# Fitting a nanobody to a MafI family immunity protein

A protein surface that mixes acidic side chains, exposed backbone and hydrophobic patches poses a chemical problem. A binder has to cover the greasy parts while compensating the polar groups for the water they lose. Here that surface belongs to a MafI family immunity protein from Bacteroidota, and the binder is a nanobody.

Target sequence: MKLKSIFGNTLKNEIRDLSENILNDQWKSRIESTEIDSAGIMDCEEIISEFLEQNEFGCAFEHLTYVISETETNLTSEQANRIKQLNKKLNS

Starting nanobody: QLQLVESGGGLVQAGGSMRLSCAASGSISGSVMGWHRQAPGKQRELVAAILQQIILYDDSVKGRFTISRDNTKNTVYLQMNSLKVEDTAVYYCARGSGIGMSKSYWGQGTQVTVSS

The predicted pose of the binder on its target:
């Protein structure tokens, strides 16, 4: 068992889970009904997944916060706290 | 094209306070907004960023500076307390692409000078 692989999978799963929680089916339905055409929005799930598969966790997280900002996605207090904690982990 | 105009800078004694304002030409609701500063001969550094209820500060200003915004006025504020000579810099308002502000639009800047 490789310790590096275990830690990487944990952070990968944290980012994936939060992304799916925020960019859920309701979010997808809302975005499809808008006229937003910014790059990396309609394919954001694919982009985040590709970064995670390459262990580019910083890039995946940055894209998630880009999508939140560009689409003016409201975060719950719990989601905002999880993003704050992830930012702390990724910028240490 | 979004335009950002900083104001409120000037000369202040160490230990004093100052409030900077950044007027945006369009909506900043939901956007990552922040303040950077650049002292003479130094690289620009992030001071504070705000995305909705998420607020981040550089360690050097934590506890002394407060970022806030008023989305109805499209304005971002930086309240600076307990100012030190080391805070002397040109302060820039910025809009970033993500919370790390890897790509940013900058204003013209406002000079803050802290005298001993």
């Amino acid at each position: 068992m490789k310790l590096k692989s275990i830690f990487g999978n944990t952070l990968k799963n944290e980012i994936r889970d939060l992304s799916e929680n925020i960019l859920n089916d309701q979010w997808k339905s809302r975005i499809e009904s808008t006229e937003i055409d910014s790059a990396g929005i309609m394919d954001c799930e694919e982009i985040i997944s590709e970064f995670l598969e390459q262990n580019e966790f910083g890039c995946a997280f940055e894209h998630l916060t880009y999508v939140i900002s560009e689409t003016e996605t409201n975060l719950t207090s719990e989601q905002a706290n999880r993003i704050k904690q992830l930012n702390k982990k990724l910028n240490s | 094209q979004l335009q950002l105009v900083e104001s409120g800078g000037g000369l202040v004694q160490a230990g004093g306070s100052m409030r900077l304002s950044c007027a945006a030409s369009g909506s900043i609701s939901g956007s990552v907004m922040g303040w950077h500063r650049q002292a003479p001969g130094k690289q620009r550094e992030l001071v504070a960023a705000i995305l909705q209820q998420i607020i981040l500060y550089d360690d050097s200003v934590k506890g002394r500076f407060t970022i806030s915004r008023d989305n109805t006025k499209n304005t971002v504020y930086l309240q600076m307390n307990s100012l030190k000579v080391e805070d002397t810099a040109v302060y820039y308002c910025a809009r970033g692409s993500g919370i790390g502000m890897s790509k940013s639009y900058w204003g013209q800047g406002t000079q803050v000078t802290v005298s001993s």

The structures are computed, so every effect on binding is a prediction rather than a measurement. Each candidate is compared with the template, the best design so far. Numbering runs sequentially along each chain, with no antibody scheme.

## Q52→R

What does arginine do at position 52, in the nanobody's CDR2 loop? By the model, it makes binding less likely. Glutamine hydrogen-bonds to the backbone of target T73 and L75, whereas the arginine variant has no reliable placement. The longer, charged side chain may fit that target loop poorly.

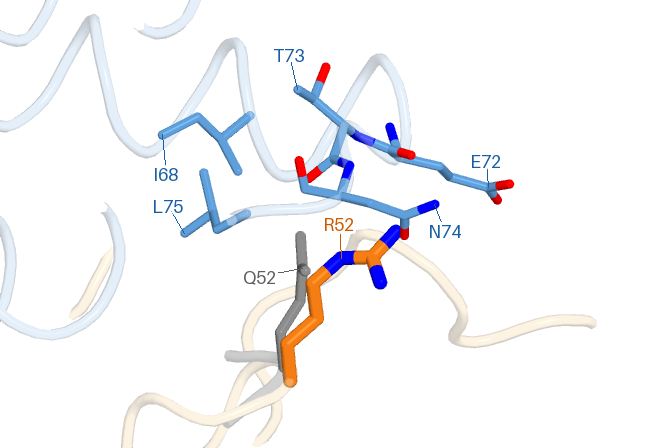
Q52→R laid onto the template's pose, with the old side chain gray, the new one orange and target residues, including T73 and L75, blue. Dashes in these pictures mark polar contacts in a single prediction; the text follows the consensus of the predictions, so the two can differ.

## S97→N

How does asparagine fare at CDR3 position 97? This candidate is predicted to be less likely to bind. Serine only grazes target E62, T65 and Y66, and with asparagine the pose becomes uncertain. Such light contacts do not explain the loss.

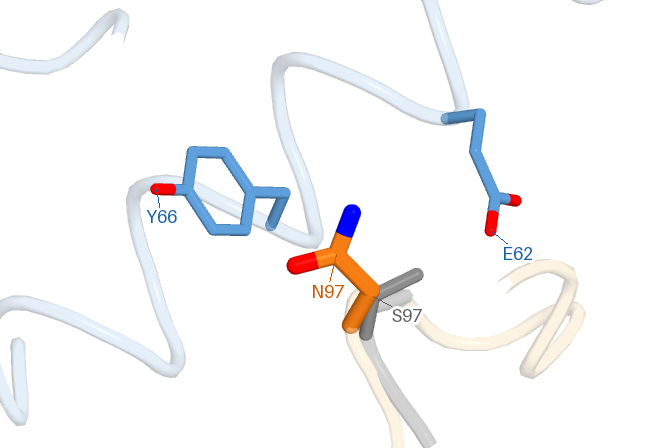
S97→N beside target E62 and Y66.

## I54→W

Does tryptophan suit CDR2 position 54? The model rates it less likely to bind. Isoleucine rests against A80 and I83 on a target helix, and the mutant finds no dependable pose. The double ring is probably too bulky for this patch.

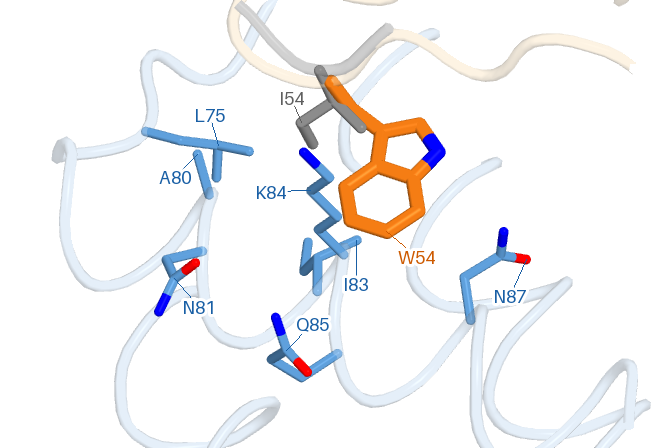
W from I54→W laid onto the template's pose, near target A80, I83 and K84.

## S27→N

What happens with asparagine at CDR1 position 27? Binding is about as likely as before, by the model. Serine makes no lasting target contact and asparagine merely brushes target E72, suggesting a peripheral position. The template keeps serine.

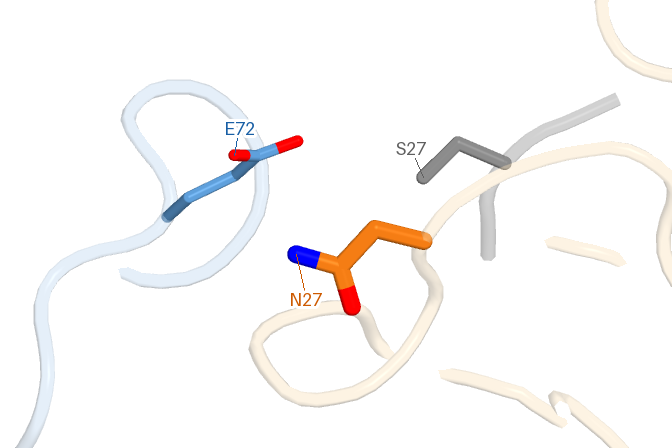
S27→N next to target E72.

## G98→H

What if CDR3's G98 becomes histidine? Predicted binding becomes less likely. Glycine lightly touches target E62, T65 and Y66, while the histidine variant cannot be placed with confidence. The loop may need glycine's small size or its unusual backbone freedom.

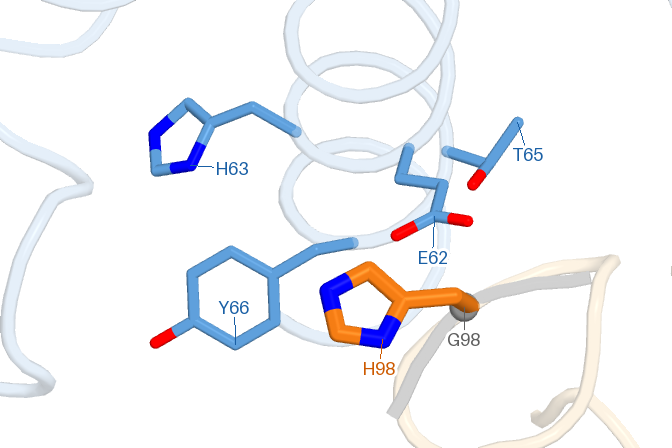
G98→H with target E62, H63, T65 and Y66.

## S97→R

How does arginine fare at CDR3 position 97? The candidate is more likely to bind, by the model. Where serine skims the surface, arginine lies against target Y66. Its long chain and flat, charged tip suit aromatic rings, plausibly offering a contact that serine and asparagine cannot match. S97→R joins the template.

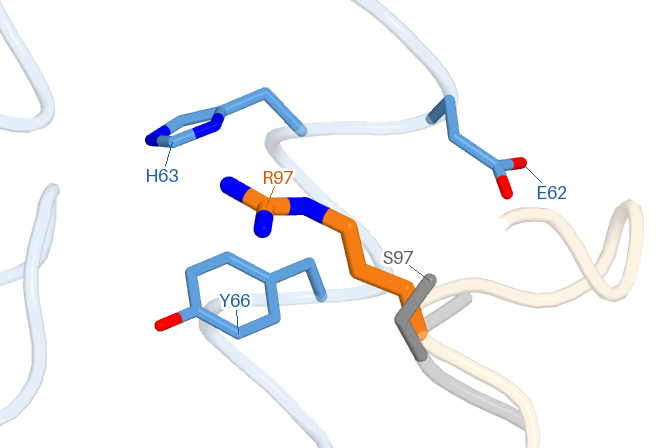
S97→R with target E62, H63 and Y66.

## Q52→T

Can threonine stand in for CDR2's Q52? The model finds this candidate far less likely to bind. Glutamine bonds to the backbone of target T73 and L75 and also leans on L75. Threonine yields no convincing pose, and although polar, it is probably too short to make those bonds.

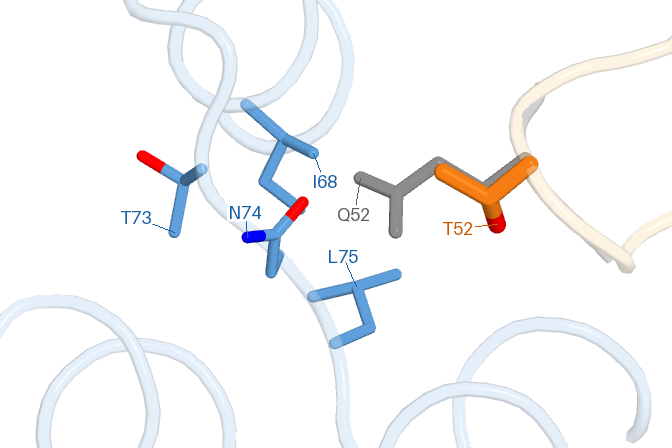
Q52→T laid onto the template's pose, by target T73, N74 and L75.

## S102→R

What does arginine bring to CDR3 position 102? It leaves the nanobody less likely to bind, by the model. Serine sits against target E62, hydrogen-bonding to it through both side chain and backbone. Arginine stays in contact but loses the bonds, so opposite charges alone do not guarantee a salt bridge.

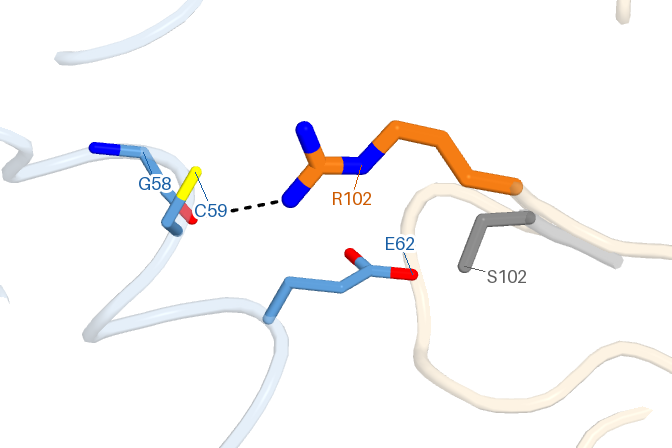
S102→R near target G58, C59 and E62.

## V32→S

What follows when CDR1's V32 becomes serine? Binding is predicted to be far less likely. Valine's backbone hydrogen-bonds to target S69, and the serine variant has no settled pose. Since serine offers the same backbone groups, valine's side chain may help hold them in position.

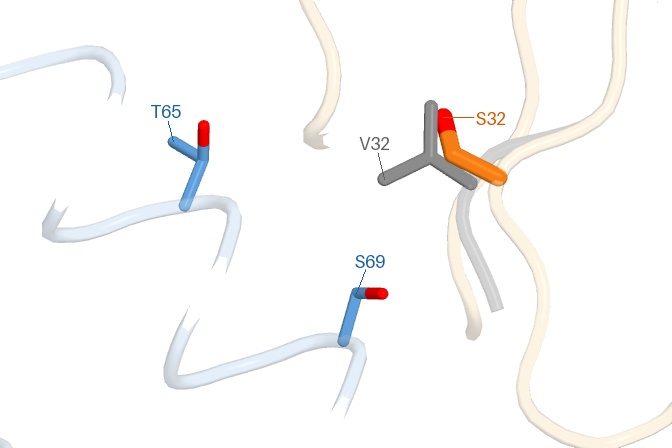
V32→S beside target T65 and S69.

## I54→V

Does valine suit CDR2 position 54? By the model, this candidate is more likely to bind. Valine meets target A80 and I83 just as isoleucine does, so the contacts leave the gain unexplained. Taken with tryptophan's result, it suggests that space here is limited. The template now carries S97→R + I54→V.

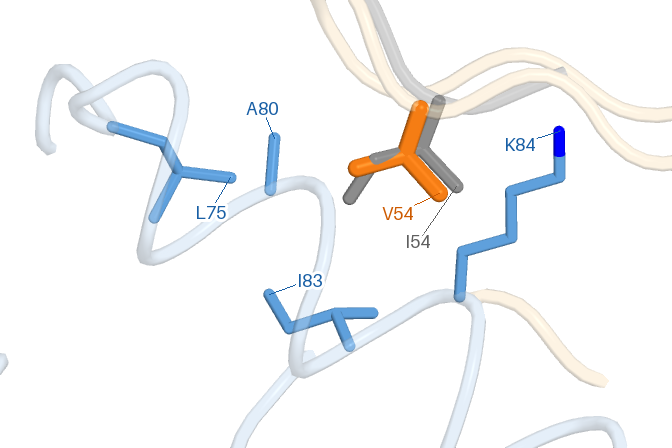
I54→V with target L75, A80, I83 and K84.

## L56→G

How does the nanobody respond to glycine at CDR2 position 56? It becomes far less likely to bind in the model. Leucine presses against target N87, and without that side chain no trustworthy pose emerges. Lost packing and a looser backbone could both contribute.

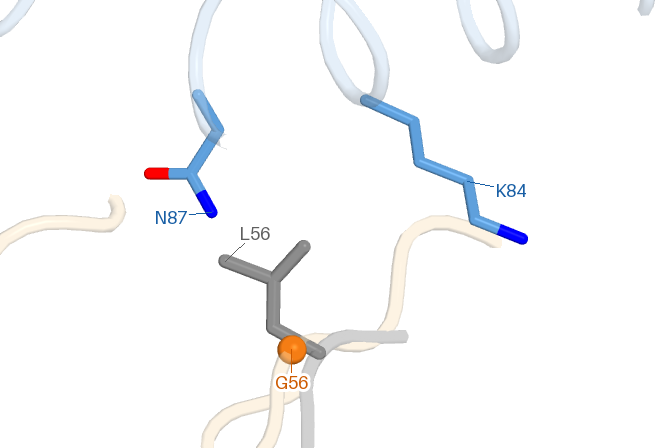
L56→G near target K84 and N87.

## V32→L

What about leucine at CDR1 position 32? The model makes binding far less likely. The backbone bond from this position to target S69 survives, and nanobody R95 gains a salt bridge to target E70. However, nanobody G30 loses its backbone bond to S69, and G98 and G100 lose theirs to target E62. Valine's particular shape may support both CDR1 and CDR3 in a way that neither leucine nor serine can.

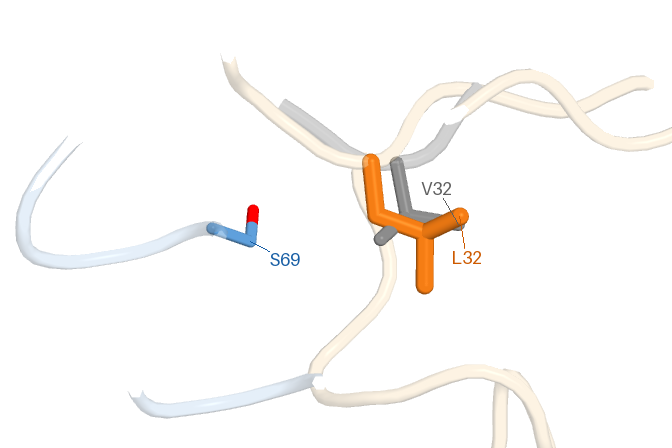
V32→L beside target S69.

## Q52→L

Can leucine take over from CDR2's Q52? This candidate comes out far less likely to bind, by the model. Glutamine nestles against target N74 and L75 while bonding to the T73 and L75 backbone, but leucine leaves the pose unresolved. Its side chain cannot hydrogen-bond, and the arginine and threonine results suggest that both the amide and its reach matter.

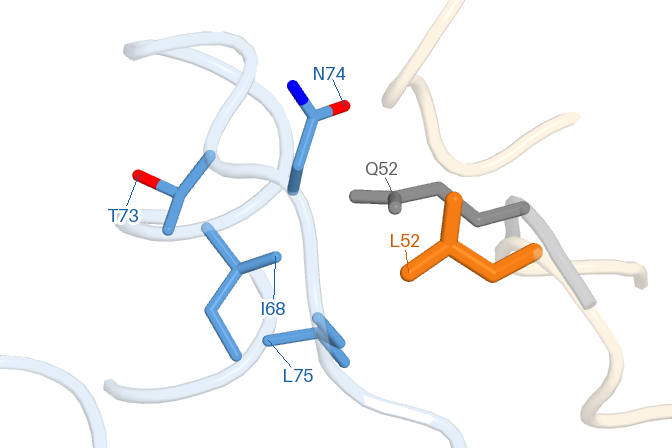
Q52→L with target I68, T73, N74 and L75.

## S102→G

What does glycine do at CDR3 position 102? Modelled binding is far less likely. Serine's hold on target E62 disappears, and glycine makes no stable contact in its place. Nanobody G98 also loses its backbone bond to E62, and nanobody L51 its contact with target S69. Added flexibility may unsettle the wider interface.

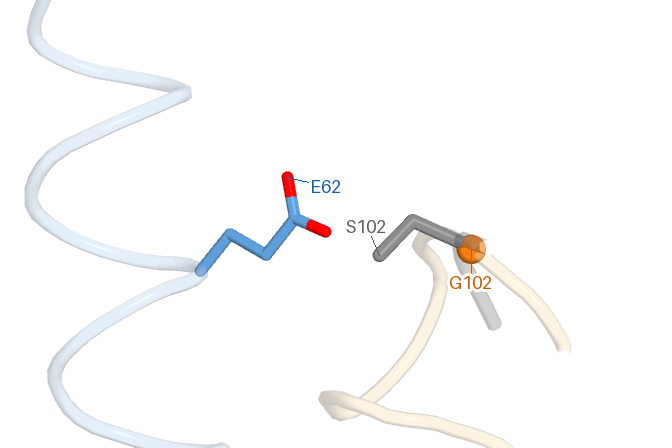
S102→G next to target E62.

## L56→I

How does isoleucine compare with leucine at CDR2 position 56? It makes the nanobody more likely to bind, by the model. Both isomers rest against target N87, so the contacts give no clear reason. Branching closer to the backbone may steady this segment, consistent with glycine's poor showing. The template takes on L56→I.

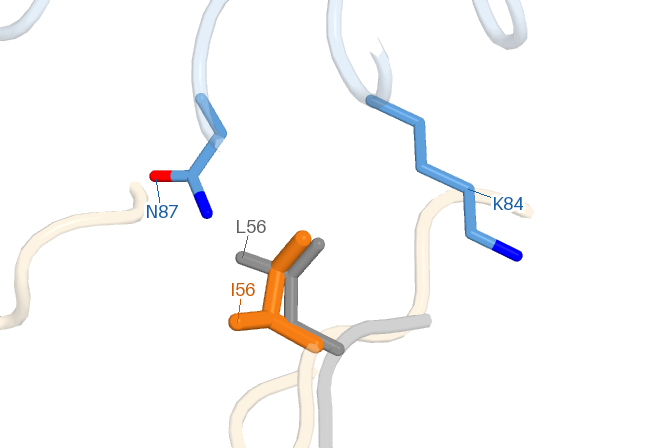
L56→I near target K84 and N87.

## S102→V

What changes with valine at CDR3 position 102? The predicted chance of binding stays about level. Serine's hydrogen bonds to target E62 give way to a glancing touch, so those bonds alone cannot explain the arginine and glycine results. A compact side chain may be enough. The template keeps serine.

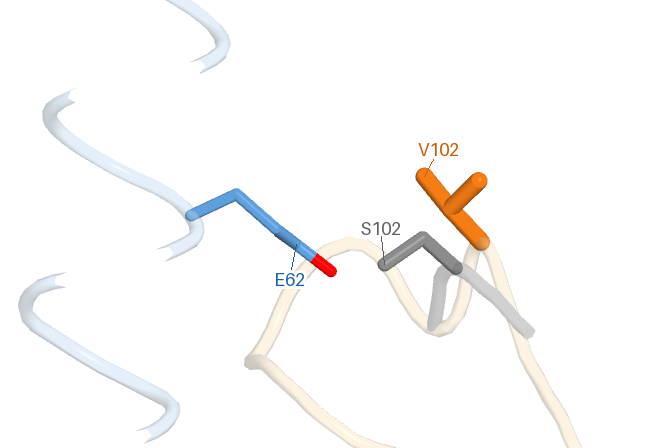
S102→V beside target E62.

## S97→R + I54→V + L56→I

The best design overall combines these three mutations. By the model, it is far more likely to bind than the starting nanobody, and its interface is predicted with confidence.

Final nanobody: QLQLVESGGGLVQAGGSMRLSCAASGSISGSVMGWHRQAPGKQRELVAAILQQVIIYDDSVKGRFTISRDNTKNTVYLQMNSLKVEDTAVYYCARGRGIGMSKSYWGQGTQVTVSS

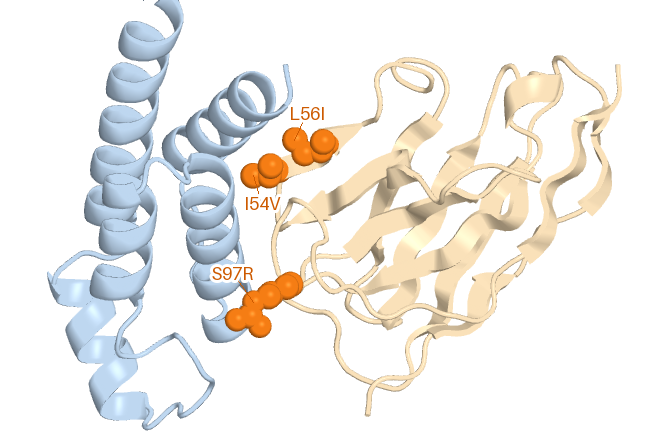
The final complex, with the target pale blue, the nanobody pale orange and the side chains from S97→R + I54→V + L56→I as orange spheres.

## What this target wants from a binder

In CDR2, the predictions favor glutamine at position 52, where it joins Q53 in hydrogen-bonding to the target's loop backbone at T73, L75 and T76. Beside them, they favor modest, branched hydrophobic residues: V54 against target A80, I83 and K84, and I56 against target N87. Nanobody L51 covers target T65, I68 and S69.

In CDR3, they favor arginine at 97 against target Y66, glycine at 98, and a compact serine or valine at 102. The backbones of nanobody G98 and G100 bond to target E62, while I99 lies on target F61 and T65. In CDR1, the backbones of G30 and V32 engage target S69, with valine preferred over both serine and leucine.

The changes to avoid, by these predictions, are replacing the nanobody's Q52 or V32, adding bulk at 54, 98 or 102, placing asparagine at 97, and trimming 56 or 102 to glycine.